Client: The target is a bacterial transcriptional activator domain-containing protein from Gammaproteobacteria, possibly just one domain of it.

Target sequence: MFAEHLKALDLARDGQWEASHEIVQAHSDSFSSLIHAYLHRVEGDQSNAAYWYRRADEEVCQLSPEAELLSLYERCAQAGI

Starting nanobody, numbered sequentially: QVQLQESGGGLVQAGSSLRLACAATGSDFSKYIFGWYRQAPGKQRGMVAIIISEDFTVYADSVKGRFTISRDNAKNTVYLQMNSLKPEDTATYYCHALDTSLYYRSASEAEYWGQGTQVTVSS

Predicted structure:
Amino acid sequence: MFAEHLKALDLARDGQWEASHEIVQAHSDSFSSLIHAYLHRVEGDQSNAAYWYRRADEEVCQLSPEAELLSLYERCAQAGI
Amino acid sequence: QVQLQESGGGLVQAGSSLRLACAATGSDFSKYIFGWYRQAPGKQRGMVAIIISEDFTVYADSVKGRFTISRDNAKNTVYLQMNSLKPEDTATYYCHALDTSLYYRSASEAEYWGQGTQVTVSS
Repeated sequence: MFAEHLKALDLARDGQWEASHEIVQAHSDSFSSLIHAYLHRVEGDQSNAAYWYRRADEEVCQLSPEAELLSLYERCAQAGI
Repeated sequence: QVQLQESGGGLVQAGSSLRLACAATGSDFSKYIFGWYRQAPGKQRGMVAIIISEDFTVYADSVKGRFTISRDNAKNTVYLQMNSLKPEDTATYYCHALDTSLYYRSASEAEYWGQGTQVTVSS
């Protein structure tokens, strides 16, 4: 999953929302769900974002979108996922 | 807790190089992951480069191969080396730090921004 998670984050970084969303939508693991939540938060769909944070077993992120993306990259790198 | 001060911006011609520096004070530099962001007038702020670790850096596609982010832990400083500058690189460049140990806290407790440094690239 590491390569797919990293690709989803790279696409999100570049504003390729639809392509990033397509990757995470195809998977049910918790980190894909966390990236999925991030994508909906960035687009402003707070209720859908909350659903995906819950699916990831995470609280709704309170960081800026920039900081959340950084935290996702850091977690991806640190855990090898 | 960390205070960030950018420097090294200026007016340069296309094709030139410039090196931005972000000096960090007031906290343990090793706790943070850093990034450079930029904002042109009328546009949203965008990621330029982030450094997760010495061996894990991420770049926007528009700057890949031209820009290099690095950190010097002895000087508590993050750098952005910008080569082959283009007029499209004209923006205010901001340093950003995130304390990853505070993942569950509010933005005001976990992330910090500098005031920005202007880079202007003329034809």

Consultant: Every structure and binding outcome we discuss is computed, not measured.

Client: Start with V58→R in the nanobody's CDR2. Is predicted binding stronger or weaker?

Consultant: Much stronger. V58 rests against the target's R13 and Y73. Arginine keeps Y73, reaches L6 and forms a salt bridge with D10. That longer reach and charge pairing probably outweigh having the target's positive R13 nearby. This mutant becomes the baseline.

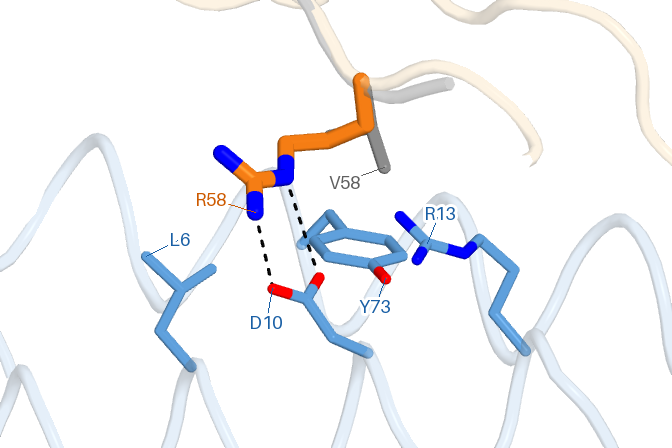
V58→R beside the target's L6, D10, R13 and Y73, with the old side chain gray, the new one orange and target residues blue. Throughout, dashed lines are the polar contacts of just the one model drawn; only those that persist from model to model count as bonds in the text.

Client: If the baseline acquires L98→F in CDR3, which way would binding move?

Consultant: Sharply downward, the predictions say. L98 sits among the target's L63, A67, L70 and S71. Phenylalanine touches the same residues, but the binder's H96 and E111 lose contact with the target's A67. The ring may be too bulky to seat without displacing its neighbors.

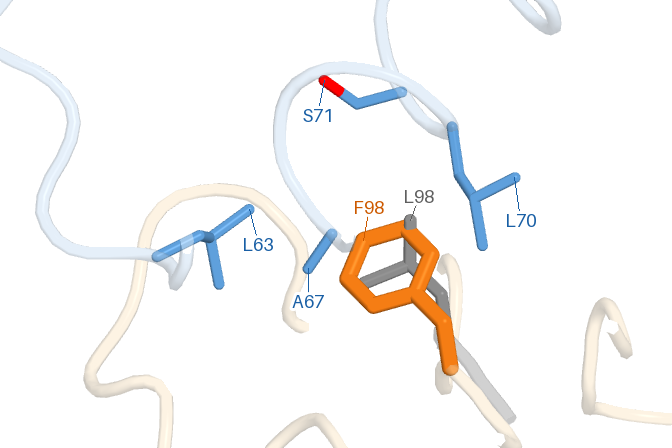
L98→F among the target's L63, A67, L70 and S71.

Client: Does the L98→Y mutant gain or lose affinity?

Consultant: It is predicted to lose a great deal. The complex cannot be modelled reliably, so there are no new contacts to interpret. Plausibly, a ring with a polar hydroxyl fits leucine's mostly nonpolar site poorly.

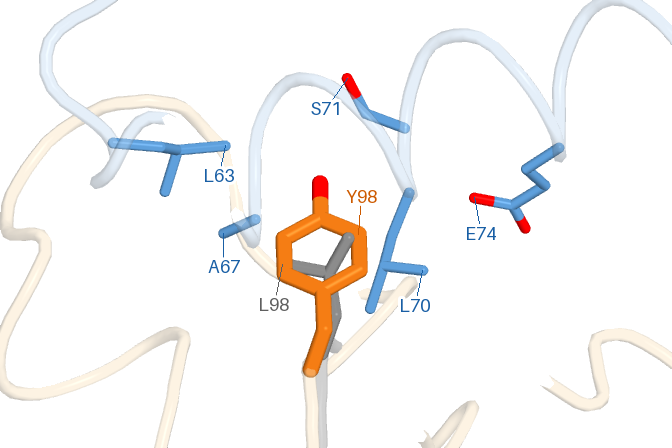
L98→Y with the target's L63, A67, L70, S71 and E74.

Client: And L98→G: stronger or weaker?

Consultant: Far weaker, as modelled. Leucine's packing disappears, leaving only a glancing contact with the target's L70. With the aromatic results, this suggests a site that needs filling, but by a side chain of leucine's size and shape. L98 stays.

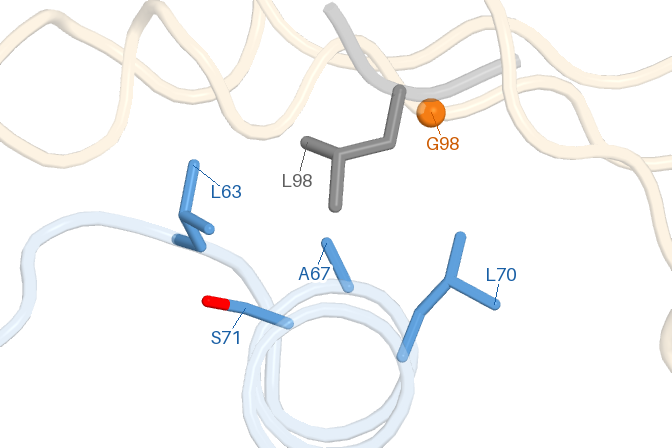
L98→G with the target's L63, A67, L70 and S71.

Client: Suppose the baseline takes E111→Y, also in CDR3. Where does binding go?

Consultant: Steeply down, by prediction. E111 hydrogen-bonds to the target's S64, including its backbone, and lies against A67. Tyrosine touches both residues but loses the hydrogen bonds. This target loop seems to need a well-placed acceptor such as a carboxylate, and packing is no replacement.

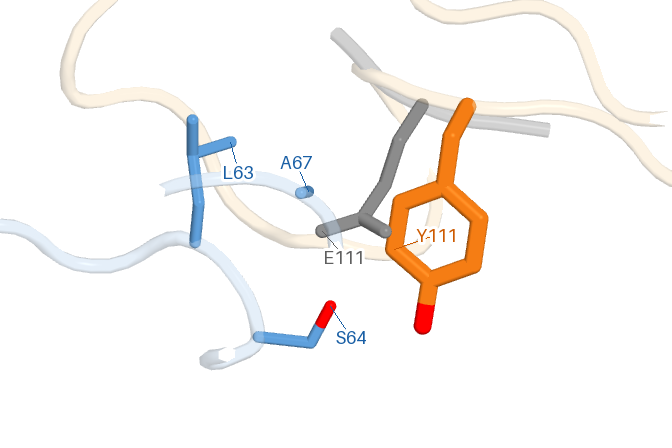
E111→Y near the target's L63, S64 and A67.

Client: Tell me whether F56→Y in CDR2 gains or loses affinity.

Consultant: It loses predicted affinity. F56 contacts the target's Y73 and A77, while tyrosine keeps only A77. The added hydroxyl may shift the ring off this hydrophobic surface. New hydrogen bonds from the binder's T100 and Y104 do not make up the difference, so F56 stays.

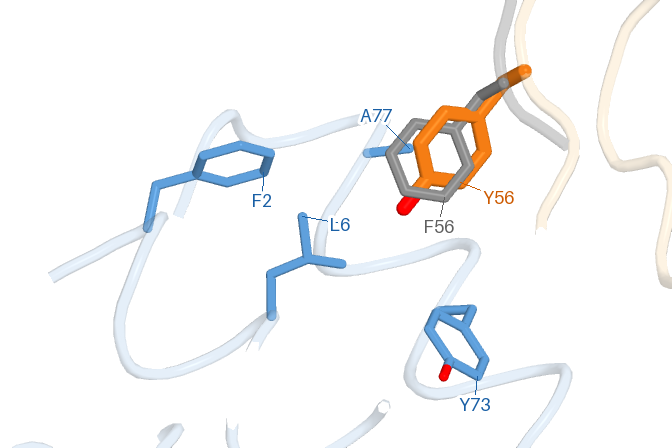
F56→Y beside the target's F2, L6, Y73 and A77.

Client: Pick the word for R58→S: stronger or weaker?

Consultant: Weaker, in the prediction. Serine keeps the target's Y73 and swaps the like-charge encounter with R13 for a hydrogen bond, but it gives up L6 and the D10 salt bridge. Valine lacks those contacts too, which supports the idea that they explain arginine's advantage.

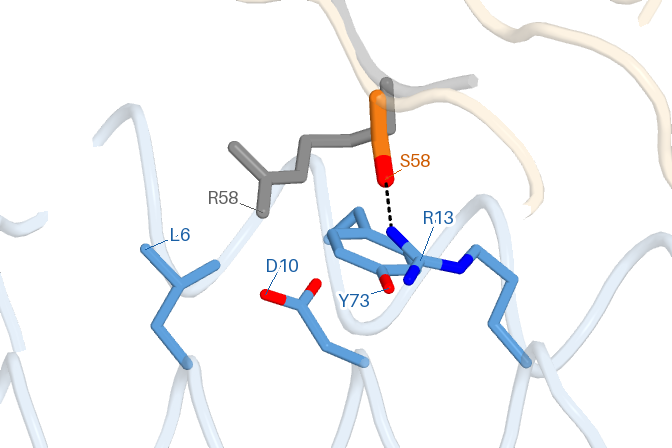
R58→S with the target's L6, D10, R13 and Y73.

Client: Which direction would binding move with S106→P in CDR3?

Consultant: Upward, the predictions indicate. S106 has no consistent target contact, and proline only grazes the target's Q62. Nearby, though, the binder's A107 gains a backbone-to-backbone hydrogen bond with Q62, and its Y104 gains packing and a hydrogen bond with the target's E58. Proline restricts the backbone and may hold the loop in a useful shape. The baseline now carries R58 and P106.

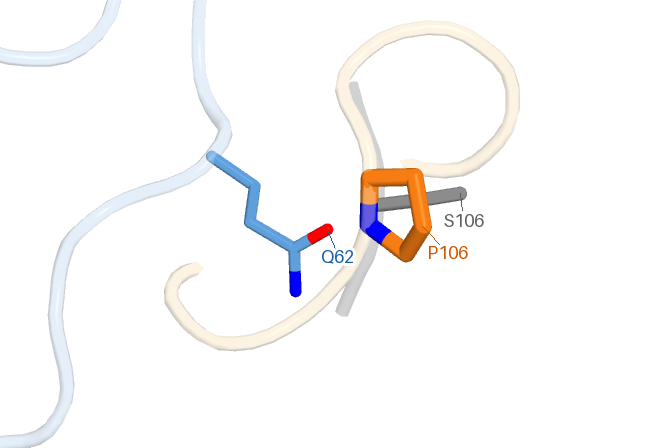
S106→P near the target's Q62.

Client: On this baseline, does L98→F gain or lose affinity?

Consultant: It again loses heavily in the prediction. The ring retains leucine's partners, but the binder's I52 comes off the target's L70, and its Y103 off the target's E74. Different neighbors suffer this time, yet crowding remains a reasonable explanation.

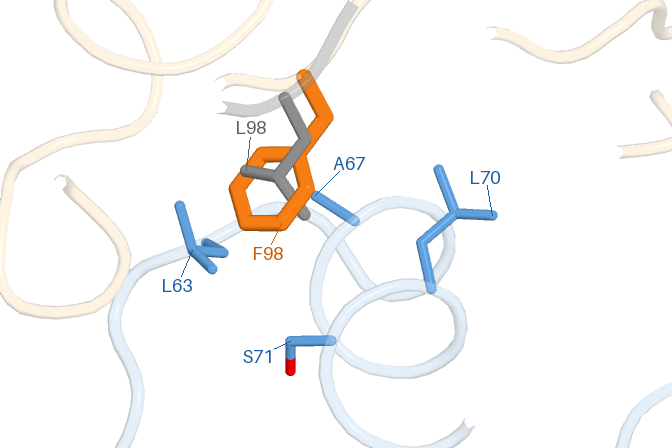
L98→F against the target's L63, A67, L70 and S71.

Client: Is the I52→R mutant, in CDR2, stronger or weaker?

Consultant: Much weaker, as computed. I52 lies across the target's L70, Y73 and E74. Arginine forms a salt bridge with E74 but abandons that packing, and the binder's Y103 loses E74 as well. An exposed charge pair probably cannot repay the lost hydrophobic contact.

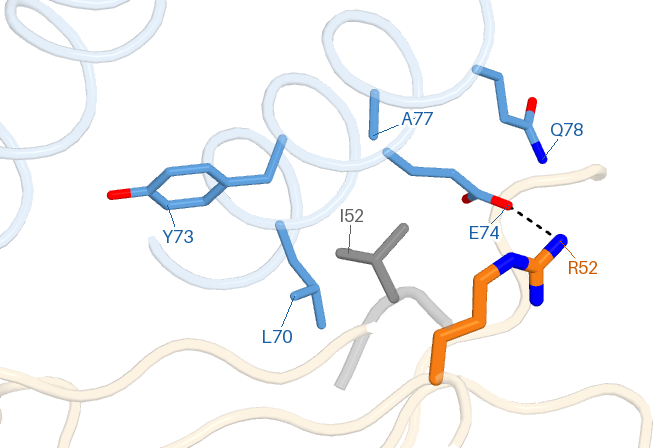
I52→R with the target's L70, Y73, E74, A77 and Q78.

Client: If the baseline acquires R105→P in CDR3, where would binding move?

Consultant: Probably nowhere; the prediction is about flat. Both arginine and proline merely brush the target's Q62 and L63. Surrounding contacts reshuffle, including loss of the hydrogen bond from the binder's Y103 to the target's E74, with no net benefit. The baseline keeps R105.

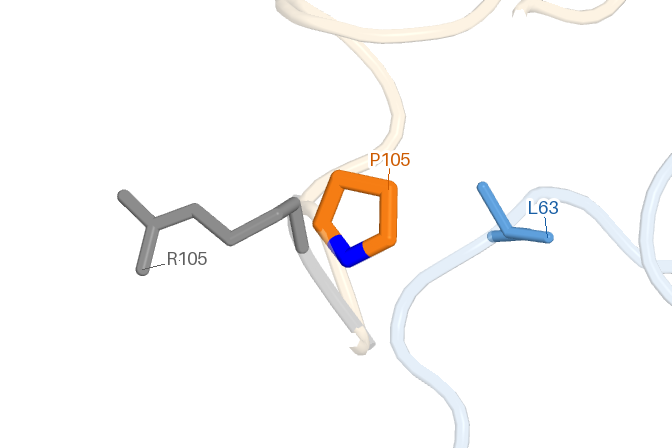
R105→P near the target's L63.

Client: Does I52→K gain or lose affinity?

Consultant: It loses a lot of predicted affinity. Lysine touches the target's E74 and forms a salt bridge with it, but leaves L70 and Y73. Both positive residues find the acid and fare badly, suggesting that isoleucine's branched, nonpolar shape matters more here.

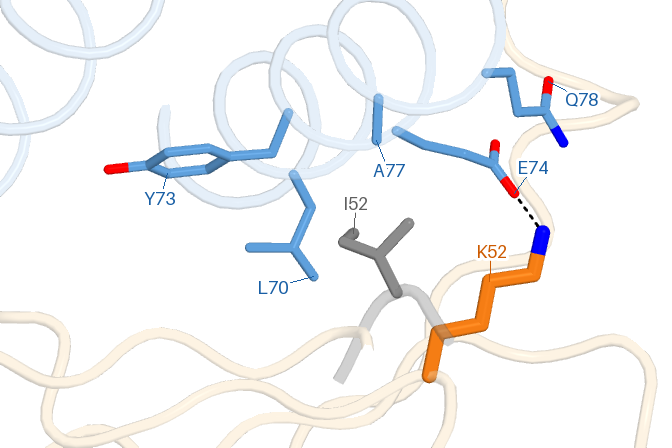
I52→K with the target's L70, Y73, E74, A77 and Q78.

Client: Stronger or weaker for Y103→F in CDR3?

Consultant: Far weaker, according to the predictions. Y103 packs against the target's S71, E74 and R75 and hydrogen-bonds to E74. Without the hydroxyl, the ring moves to the target's C61. The binder's A107 also loses its bond to the target's Q62, and its W113 leaves the target's E66. Since R105→P sheds the E74 bond harmlessly, the wider rearrangement is the likelier cause.

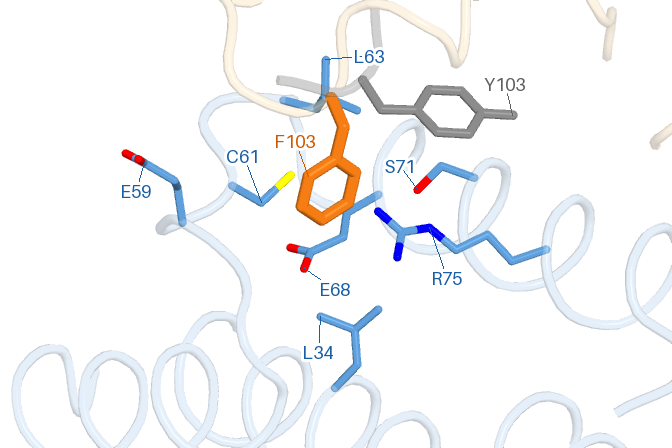
Y103→F with target residues including C61, L63, S71 and R75.

Client: Give the present baseline L98→G. Which way does binding go?

Consultant: Sharply down again, as modelled. Glycine makes no lasting target contact. The binder's T100 picks up the target's L70 and S71, but apparently cannot stand in for leucine.

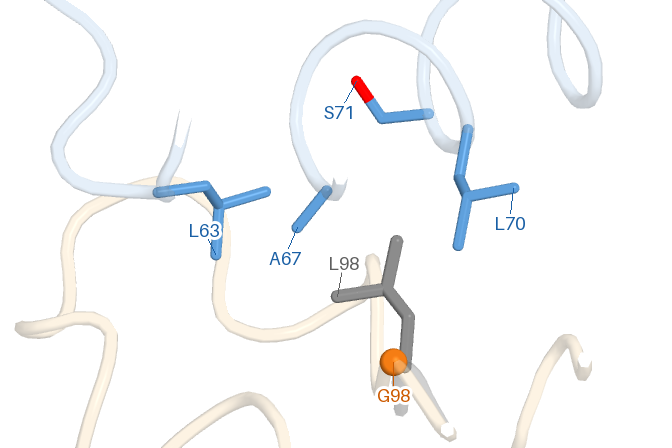
L98→G beside the target's L63, A67, L70 and S71.

Client: Does A107→M in CDR3 gain or lose affinity?

Consultant: The predicted loss is large. A107 tucks against the target's L63 while its backbone bonds to Q62. Methionine loses that bond and scarcely reaches L63, and the binder's Y104 loses its hydrogen bond to the target's E58. A small side chain probably lets this loop approach closely.

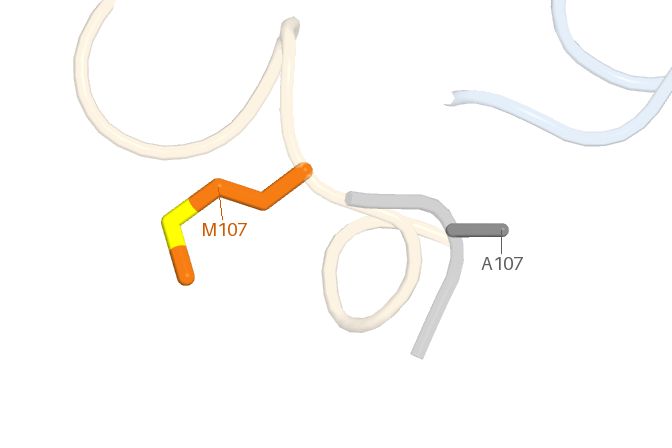
A107→M, with the old binder laid onto the new pose and no target residue close enough to draw.

Client: Is the H96→L mutant, at the base of CDR3, stronger or weaker?

Consultant: Stronger, by prediction. Histidine touches only the target's A67, whereas leucine adds L70. In the binder's framework, M47 gains the target's L69 and L70, and Y37 hydrogen-bonds to the backbone of the target's E66. A nonpolar side chain seems to seat better on this helix, even though the binder's I52 loses the target's L70 and its Y103 loses E74. L96 joins the baseline.

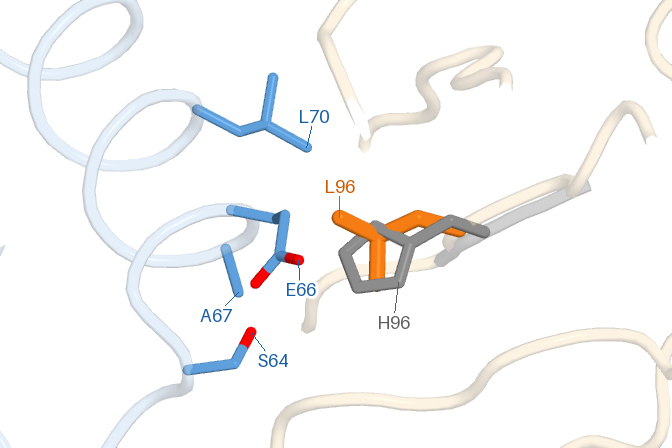
H96→L with the target's S64, E66, A67 and L70.

Client: Where would binding move with Y104→G in CDR3?

Consultant: It is expected to stay about level. In this baseline Y104 has no persistent target contact, and glycine just skims the target's Q62. The ring appears dispensable here, but removing it brings no advantage, so Y104 stays.

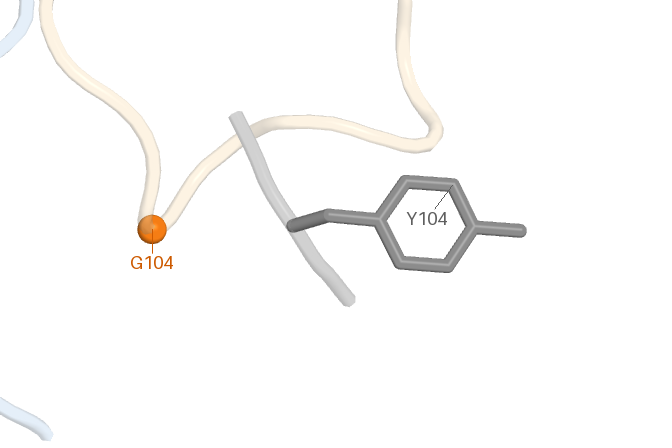
Y104→G, with the old binder laid onto the new pose and no target residue near enough to show.

Client: Does I33→V in CDR1 gain or lose affinity?

Consultant: Neither; predicted affinity is about unchanged. I33 contacts the target's L70 and E74, and the shorter valine keeps only L70, suggesting that the E74 contact adds little. The baseline retains I33.

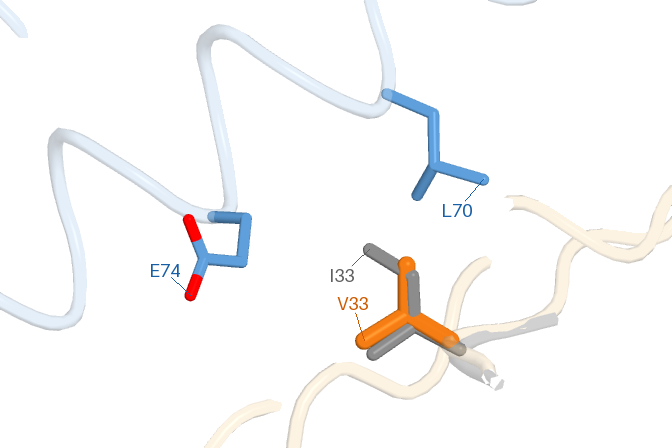
I33→V beside the target's L70 and E74.

Client: Which design comes out best overall?

Consultant: The one carrying V58→R, S106→P and H96→L. Its interface is modelled with confidence, and its predicted binding is far stronger than the starting nanobody's.

Its sequence is: QVQLQESGGGLVQAGSSLRLACAATGSDFSKYIFGWYRQAPGKQRGMVAIIISEDFTRYADSVKGRFTISRDNAKNTVYLQMNSLKPEDTATYYCLALDTSLYYRPASEAEYWGQGTQVTVSS

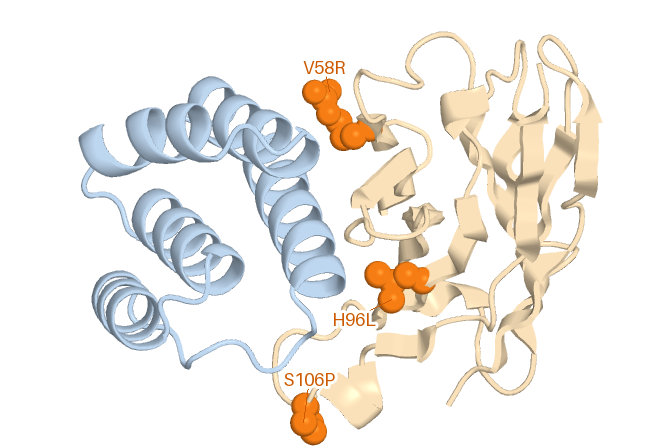
The whole final complex, with the target pale blue, the binder pale orange and the side chains that differ from the start as orange spheres.

Client: What does this target want from a binder?

Consultant: The predictions favor closely fitted hydrophobic side chains along the target's helix from A67 to A77. On the binder, that means leucine at 96 and 98, isoleucine at 52, phenylalanine at 56, and isoleucine or valine at 33. The binder's M47 and I50 share this surface, though neither is varied here.

Around that core, they favor specific polar partners: arginine at binder position 58 for the target's D10, and glutamate at 111 for its S64. The binder's R45 and D61, also unvaried, form salt bridges with the target's E66 and R13, respectively. In CDR3, proline at 106, alanine at 107 and tyrosine at 103 are preferred, perhaps for loop shape, since none is a firm contact in the final model. Positions 104 and 105 tolerate the substitutions tried.

The predictions argue against aromatic rings or glycine at binder position 98, positive charge at 52, tyrosine at 56 or 111, and extra bulk at 107. Above all, they disfavor trading hydrophobic packing for a salt bridge to the target's E74.